Side-chain changes in a minibinder against a Thermomonas DUF3304 domain-containing protein

Target sequence: MKPLRTAATLLASTLLCACQTPMSNERNFGPYPGAPNIDRRYTGTVADWPLFFIRHHFSTQCFDTQYCRVKYGSVPAEDRKPTGSIESVGRHYPAILTQAKRIGIDNFAGPVVIDWNSKDGTALHAEIDFDKLFKDRLVPIPPTVKREDIPELINISEPTIVVEVVDRTVNVYTSTHIPMKEEQIPGNRYSDFNDDLVRVFTRTY

Starting binder, 77 residues: MLTEEELKKDLKELIEIGDFELADFVFKRLFSYGDFSNPKKSYKEILIKELGVSEEDYEAFKNYLKENGSKYAFYLN

In silico complex, binder last:
Amino acid sequence: MKPLRTAATLLASTLLCACQTPMSNERNFGPYPGAPNIDRRYTGTVADWPLFFIRHHFSTQCFDTQYCRVKYGSVPAEDRKPTGSIESVGRHYPAILTQAKRIGIDNFAGPVVIDWNSKDGTALHAEIDFDKLFKDRLVPIPPTVKREDIPELINISEPTIVVEVVDRTVNVYTSTHIPMKEEQIPGNRYSDFNDDLVRVFTRTY
Amino acid sequence: MLTEEELKKDLKELIEIGDFELADFVFKRLFSYGDFSNPKKSYKEILIKELGVSEEDYEAFKNYLKENGSKYAFYLN
């Protein structure tokens, strides 16, 4: 469907045309849990591999719940009316998971507390400790993305952490914008990135 | 690899001709650049005032992204 309206037809002849963090050559950190990266810009390149994050975005979505309240830090998200199924949102899934973000949250704003009623009305409660879940502070990378797939001089974004509730199941994903050397959709020169979800937690209650 | 300035030029042109599917890809691709992903102004100001996209074309692009489930539609609210 989409990219066969080719970048080459419209813009292949044009390519084109920061303010950046201090260059990574000033860093002297190896990969280890809890690395002191607080003073660092969280925009890093492959020269900084593995990548740590000190800030994130947060998004949440509930499906198949009669009531759903997700609190992270001081701000809750609450669905007081029944929510629909994943199937009911069709092609908007999974993109809907990242469309209602809180941005620029310093790691971490306490536990995520979830109080909900499942599809059949069962009252459920969960707490998820991001300090423990992300104890090493490493940006989760999709397993299909290798370091050599990423261009050397382009910064990699901070992750969005997504809490998804589906009936009795809680999932946590991350999505990170990762530049890629190659087109991910053949013929679309603008498709040289990956922002796939990585599931880092799942539990059915 | 396309530069940030090349991508911005392409974004404007694609929005103006109404190729919002490809414009969405260009918009997402710009997030590889730190000043675009961490702007000092709203994306509305960037598109309209810096890139010169008309308000009419901006609203059409925004509505397309929302209606078609773009992962980055949030940034145009």

The target is a DUF3304 domain-containing protein from Thermomonas, possibly one domain of it. In the starting model, binder helices 1 and 2 gather around target Tyr190, and helix 2 also meets target His177, Asp192 and Phe193. The binder's C-terminal loop lies along target His92, Ala95, Gln99 and Lys101. All structures and binding outcomes here are computed predictions, and none comes from an assay. Each variant is compared with its parent sequence, the best design up to that point.

1. Mutations: N38R and G69Y. Predicted effect on the binder's hold on the target: far tighter. Binder Asn38, in a loop, only grazes target Arg55, whereas Arg38 lies against target Tyr42 and forms a salt bridge with target Glu158. In the C-terminal loop, Gly69 offers a backbone hydrogen bond to target His92, while Tyr69 covers target His92, Ala95 and Ile96. Burying this partly nonpolar patch plausibly helps, though the pose shifts and neither mutation is tested alone. Both are carried forward.

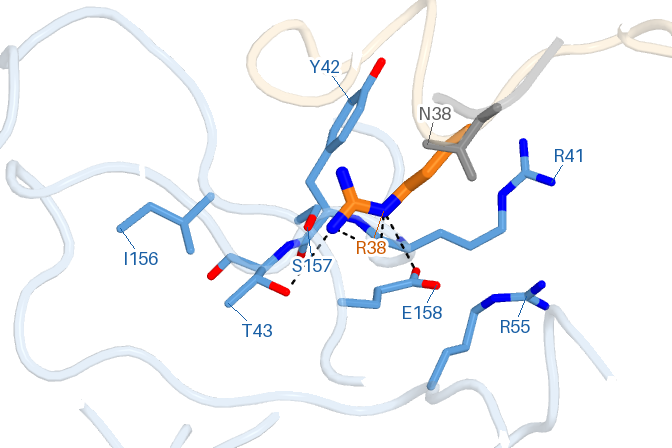
N38R near target Tyr42, Arg55 and Glu158, with the old side chain gray, the new one orange and target residues blue. Throughout, dashed lines are the polar contacts of just the one model drawn; the discussion ignores those that don't recur across predictions.

2. Predicted binding by the S32V and R38Q variant falls far behind that of the parent sequence. Binder Ser32, in helix 2, hydrogen-bonds to target His177 through both side chain and backbone and touches target Pro179. Valine has no hydroxyl, and in a different pose its backbone bonds to target Lys101. Binder Gln38 gives up the salt bridge and lies against target Ile103. Either lost polar contact could be responsible.

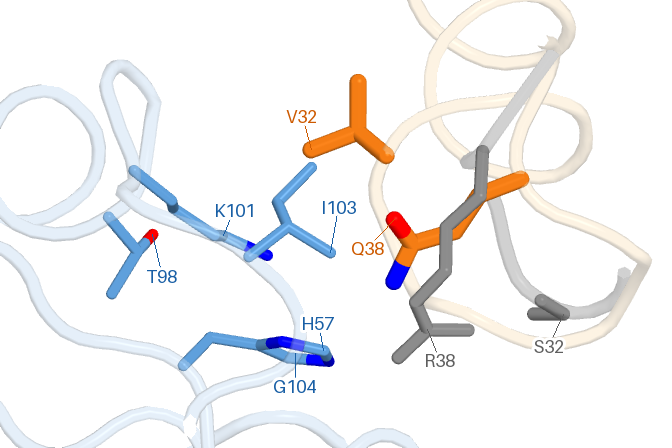
S32V and R38Q near target Lys101 and Ile103, with the parent binder laid onto the new pose.

3. The V26F and D35E mutations are predicted to hurt binding greatly. Binder Val26, in helix 2, rests against target Tyr190, while loop residue Asp35 has no lasting target partner. The variant cannot be placed reliably, so its contacts are unknown. A phenyl ring may be too bulky for the space beside the tyrosine.

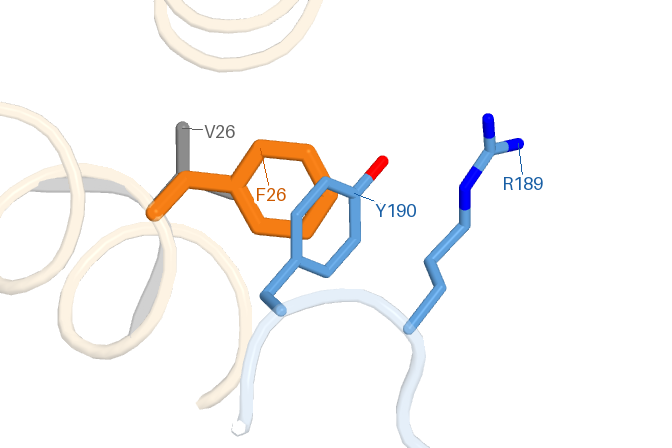
V26F near target Arg189 and Tyr190, with the variant laid onto the parent's pose.

4. With K40R and Y72F, the modelled hold is far looser. Binder loop residue Lys40 has no steady target contact, and Arg40 merely brushes target Pro36. Binder Tyr72 lightly touches target Ser157 and His177, and Phe72 loses even that as the pose shifts. The hydroxyl may matter near these polar residues, but such faint contacts hardly explain so large a loss.

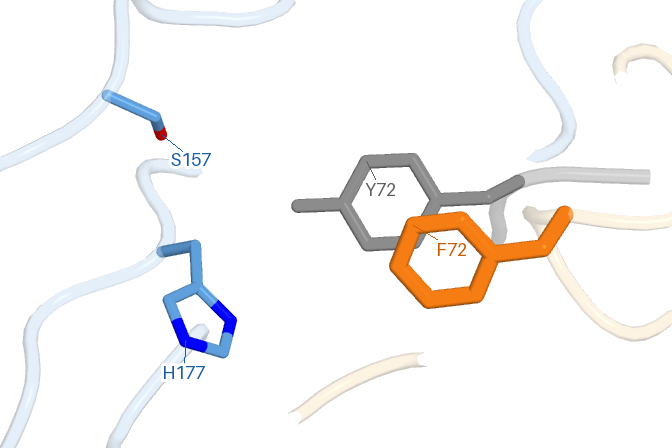
Y72F near target Ser157 and His177.

5. Computed binding by the M1F and F31Y variant trails that of the parent sequence. The binder's N-terminal Met1 touches target Pro151 and Ile154, and Phe1 keeps only the latter. Binder Phe31, in helix 2, leans on target His177, but Tyr31 finds no stable partner in a different pose. Its added hydroxyl may be hard to accommodate there.

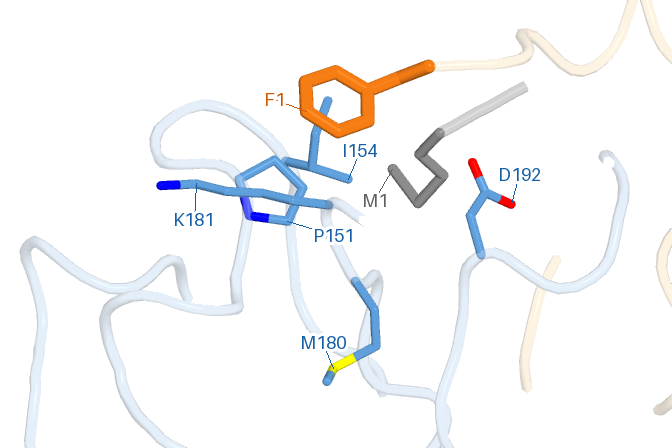
M1F near target Pro151 and Ile154, with the parent binder laid onto the new pose.

6. M1L with S32V is expected to hurt binding severely. Binder Leu1 keeps target Ile154 but loses Pro151, and Val32 has no persistent contact in a different pose. Both variants carrying S32V fare badly, which suggests that the serine's hydrogen bonds to target His177 help to position helix 2.

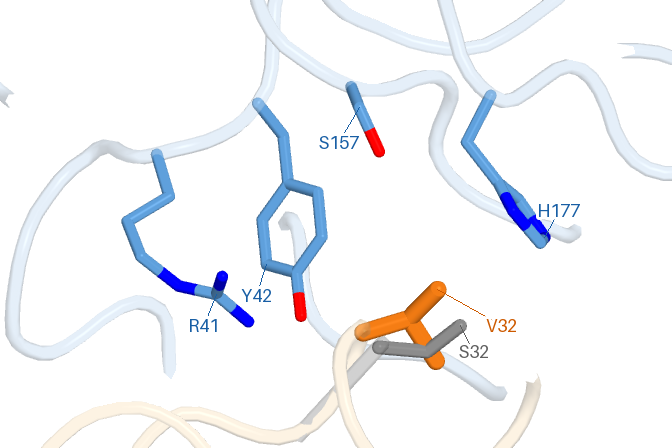
S32V near target Ser157 and His177, with the parent binder laid onto the new pose.

7. Mutations: F25M and N68T. Predicted hold on the target: looser. Binder Phe25, in helix 2, spans target Ile185, Tyr190, Ser191 and Phe193, and Met25 no longer reaches the isoleucine. In binder helix 4, Thr68 settles against target His92, which Asn68 only skims. A flexible methionine probably fills the aromatic patch less well than a ring, though the shifted pose also costs binder Tyr69 and Lys71 some contacts.

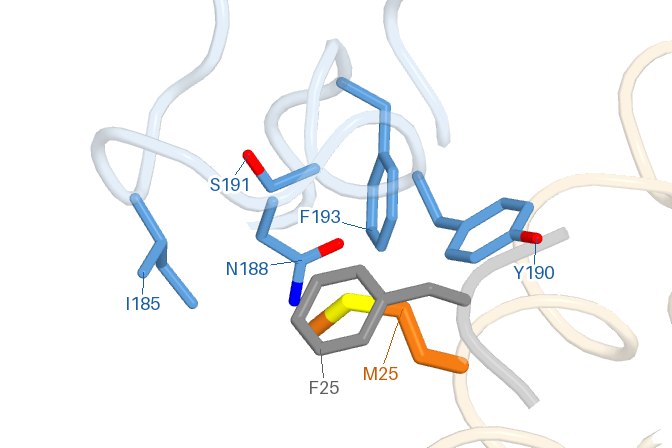
F25M among target Ile185, Tyr190, Ser191 and Phe193.

8. Predicted binding by the R38Q variant resembles that of the parent sequence. Binder Gln38 still lies against target Tyr42 but forms no salt bridge with target Glu158. That charge pair therefore seems to add little, as is common for solvent-exposed salt bridges, and S32V becomes the likelier cause of the loss in variant 2. The parent sequence keeps Arg38.

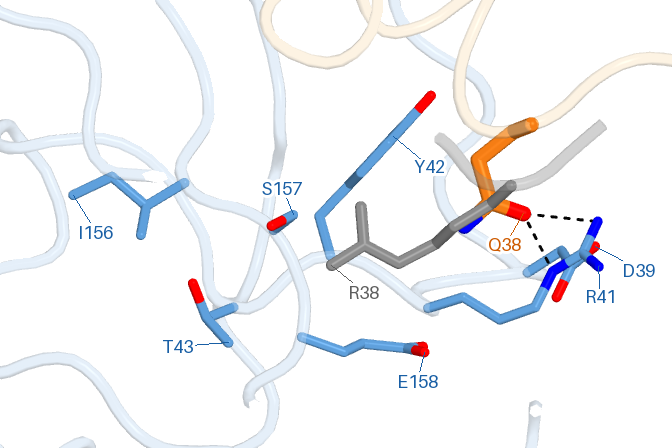
R38Q near target Tyr42 and Glu158.

9. The L7F and V26F mutations sharply reduce predicted binding. Binder Leu7, in helix 1, and Val26 both press against target Tyr190, and with both enlarged no dependable pose emerges. As in variant 3, crowding around the tyrosine is a reasonable inference.

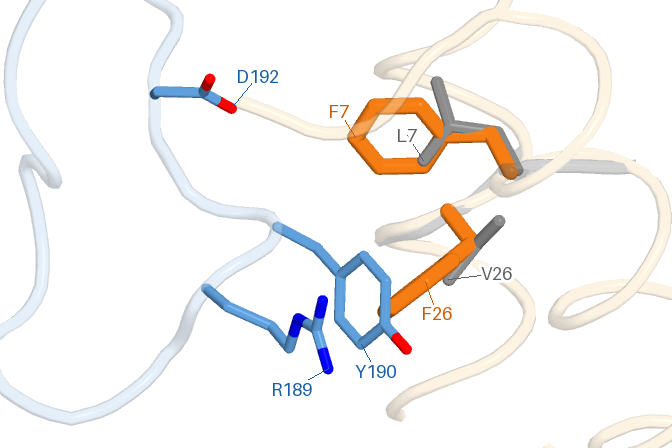
L7F and V26F near target Arg189, Tyr190 and Asp192, with the variant laid onto the parent's pose.

10. With F31Y and K71H, the computed hold is looser. Binder Lys71, in the C-terminal loop, touches target Thr98, hydrogen-bonds to target Ser175 and pairs with target Asp195. The shorter, mostly neutral histidine instead meets target Ile96 and Gln99 in a different pose. Binder Tyr31 again loses the contact with target His177, so either mutation may contribute.

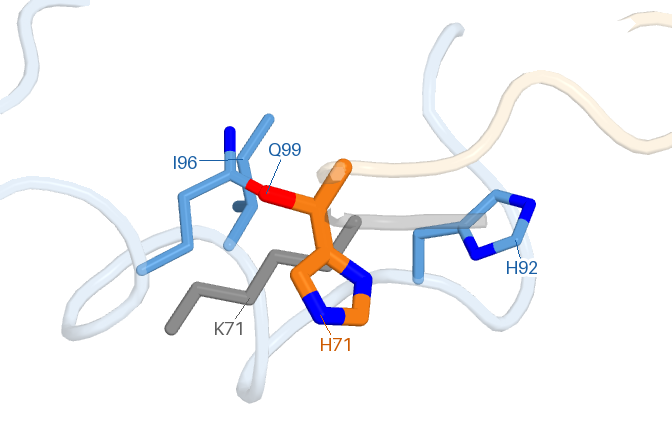
K71H near target His92, Ile96 and Gln99, with the parent binder laid onto the new pose.

11. Modelled binding by the Y69M and F74H variant is far below that of the parent sequence. Binder Met69 retains target His92 and Ile96 but exchanges Ala95 for Gln99. Further along the binder loop, Phe74 lies against target Ala100 and Lys101, while His74 keeps the lysine and bonds to the backbone of target Gln99. The new hydrogen bond apparently cannot make up for replacing two large rings.

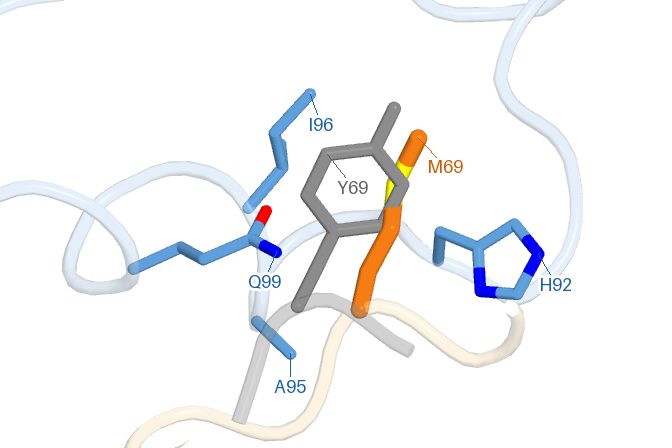
Y69M near target His92, Ala95, Ile96 and Gln99.

12. N68K with Y69G is predicted to hurt binding greatly. Binder Lys68 makes a backbone hydrogen bond to target His92, which Asn68 only brushes. Gly69, lacking a side chain, scarcely reaches the target His92, Ala95 and Ile96 patch that tyrosine covers. Read alongside variant 8, this suggests that Tyr69 supplies much of the gain in variant 1, although N68K clouds the comparison.

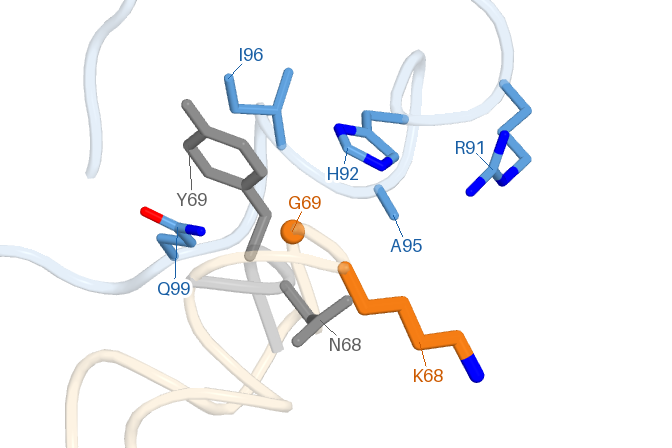
N68K and Y69G near target Arg91, His92, Ala95 and Ile96.

13. Mutations: R38N and K71P. Expected hold on the target: far looser. Binder Asn38 touches target Asp39 in place of Tyr42 and Glu158. Binder Pro71 loses the lysine's links to target Thr98, Ser175 and Asp195, making only a backbone hydrogen bond to target Lys101. Since position 38 tolerates losing its charge, suspicion falls on proline, which removes a long polar side chain and constrains the loop.

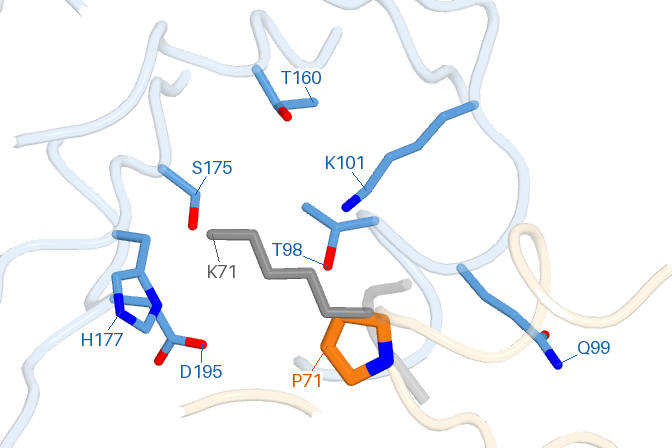
K71P near target Thr98, Lys101, Ser175 and Asp195.

14. Predicted binding by the L7P and Y33H variant lags far behind that of the parent sequence. Binder Leu7 contacts target Tyr190, whereas loop residue Tyr33 has no regular target partner. The variant has no trustworthy pose from which to read contacts. Proline lacks the backbone NH that a helix needs and may disrupt helix 1.

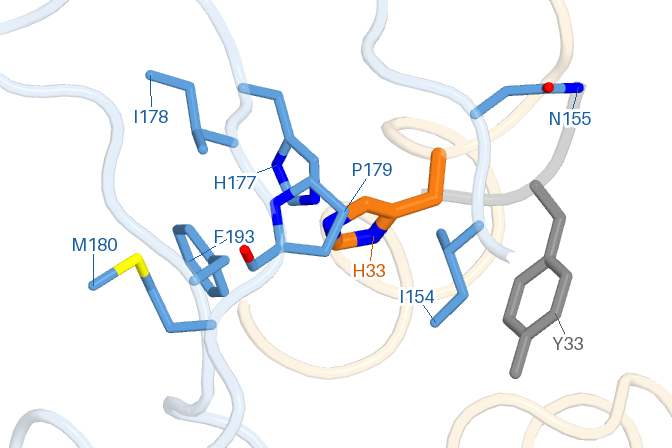
Y33H near target Asn155, His177 and Pro179, with the variant laid onto the parent's pose.

15. The V26A and G34P mutations help predicted binding. Binder Ala26 still touches target Tyr190, and a shift in pose brings binder Leu14 against that ring too. In the loop after helix 2, Gly34 only grazes target Tyr42 and Asn155, while Pro34 rests on the asparagine. Alanine may let the helices close around Tyr190, consistent with the poor showing of V26F, and proline may steady the loop. Their shares cannot be separated, and both enter the parent sequence.

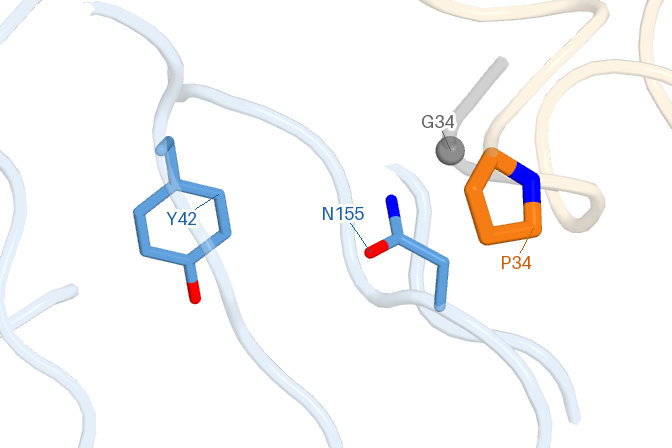
G34P near target Tyr42 and Asn155.

16. With R29I and N68R, the modelled hold is far looser. Binder Arg29, in helix 2, lies along target Asp192 and Phe193 and forms a salt bridge with the aspartate, while Asn68 hardly meets target Arg91 and His92. The variant cannot be positioned with confidence. Isoleucine cannot replace the charge pair, and Arg68 might also repel target Arg91.

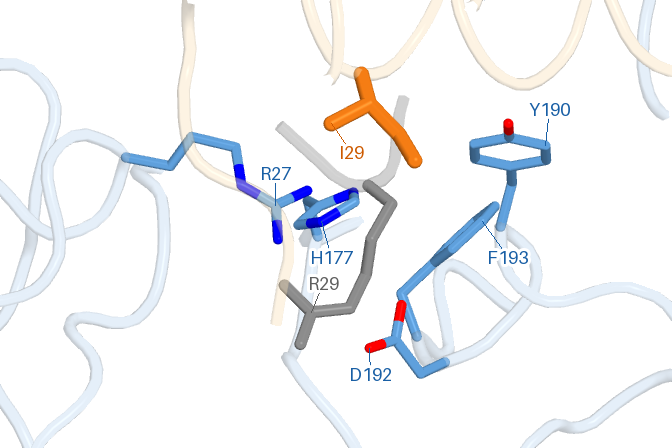
R29I near target Tyr190, Asp192 and Phe193.

17. Computed binding by the L2F and F25W variant falls far short of the parent sequence's. Binder Phe2, like Leu2, touches target Arg189 and Tyr190, and Trp25 keeps the phenylalanine's partners, target Ile185, Asn188, Tyr190, Ser191 and Phe193. Only the contact between binder Arg29 and target Phe193 disappears. The larger rings may strain the fit, but the contacts do not explain the size of the loss.

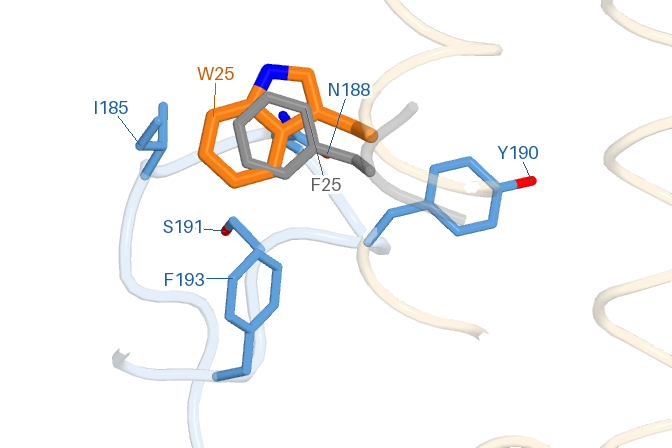
F25W among target Ile185, Asn188, Tyr190 and Phe193.

18. The Y75F mutation is predicted to help binding. Binder Tyr75, in the C-terminal loop, hydrogen-bonds to target His57 and touches target Ile103. Phe75 lies against both, and binder Lys28 gains a backbone hydrogen bond to target His177. This lone mutation isolates the hydroxyl, whose hydrogen bond may not repay the cost of shedding water. Phe75 is kept.

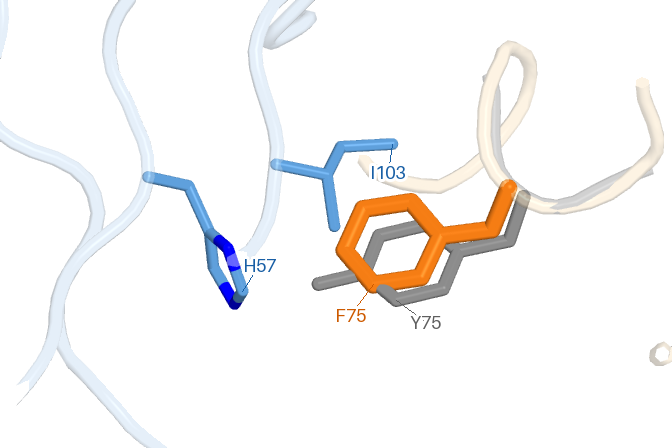
Y75F near target His57 and Ile103.

The best design overall is variant 18, which carries V26A, G34P, N38R, G69Y and Y75F. It is predicted to bind far better than the starting binder, and its interface is modelled with confidence.

Final sequence: MLTEEELKKDLKELIEIGDFELADFAFKRLFSYPDFSRPKKSYKEILIKELGVSEEDYEAFKNYLKENYSKYAFFLN

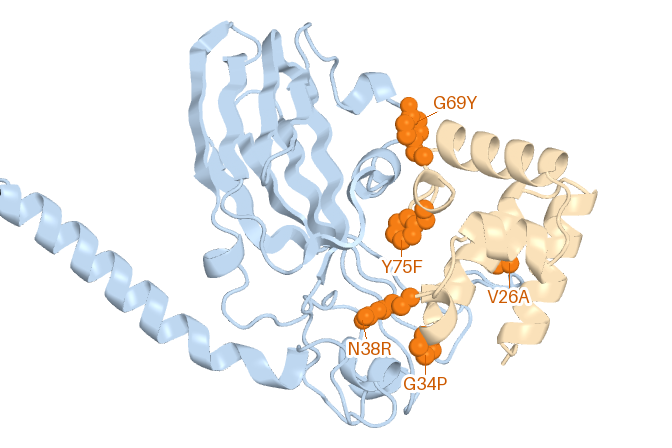
The whole final complex, with the target pale blue, the binder pale orange and side chains that differ from the start as orange spheres.

The predictions favor a snug nonpolar cradle for target Tyr190, built from binder Leu2, Leu7, Leu14, Leu22, Phe25 and a small residue at position 26, with a hydrogen bond from Asp10. Along helix 2, they favor arginine at 29 opposite target Asp192, and phenylalanine at 31 and serine at 32 against target His177. In the next binder loop, proline suits position 34, and position 38 accepts arginine or glutamine.

In the C-terminal loop, the models prefer tyrosine at 69 over target His92, Ala95 and Ile96, lysine at 71 reaching target Ser175, and phenylalanines at 74 and 75 against target Lys101, His57 and Ile103. They argue against extra bulk around target Tyr190, proline at binder positions 7 or 71, adding a hydroxyl at 31, and removing one at 32 or 72. Apart from R38Q and Y75F, the evidence comes from paired mutations, so most preferences at single positions remain inferences.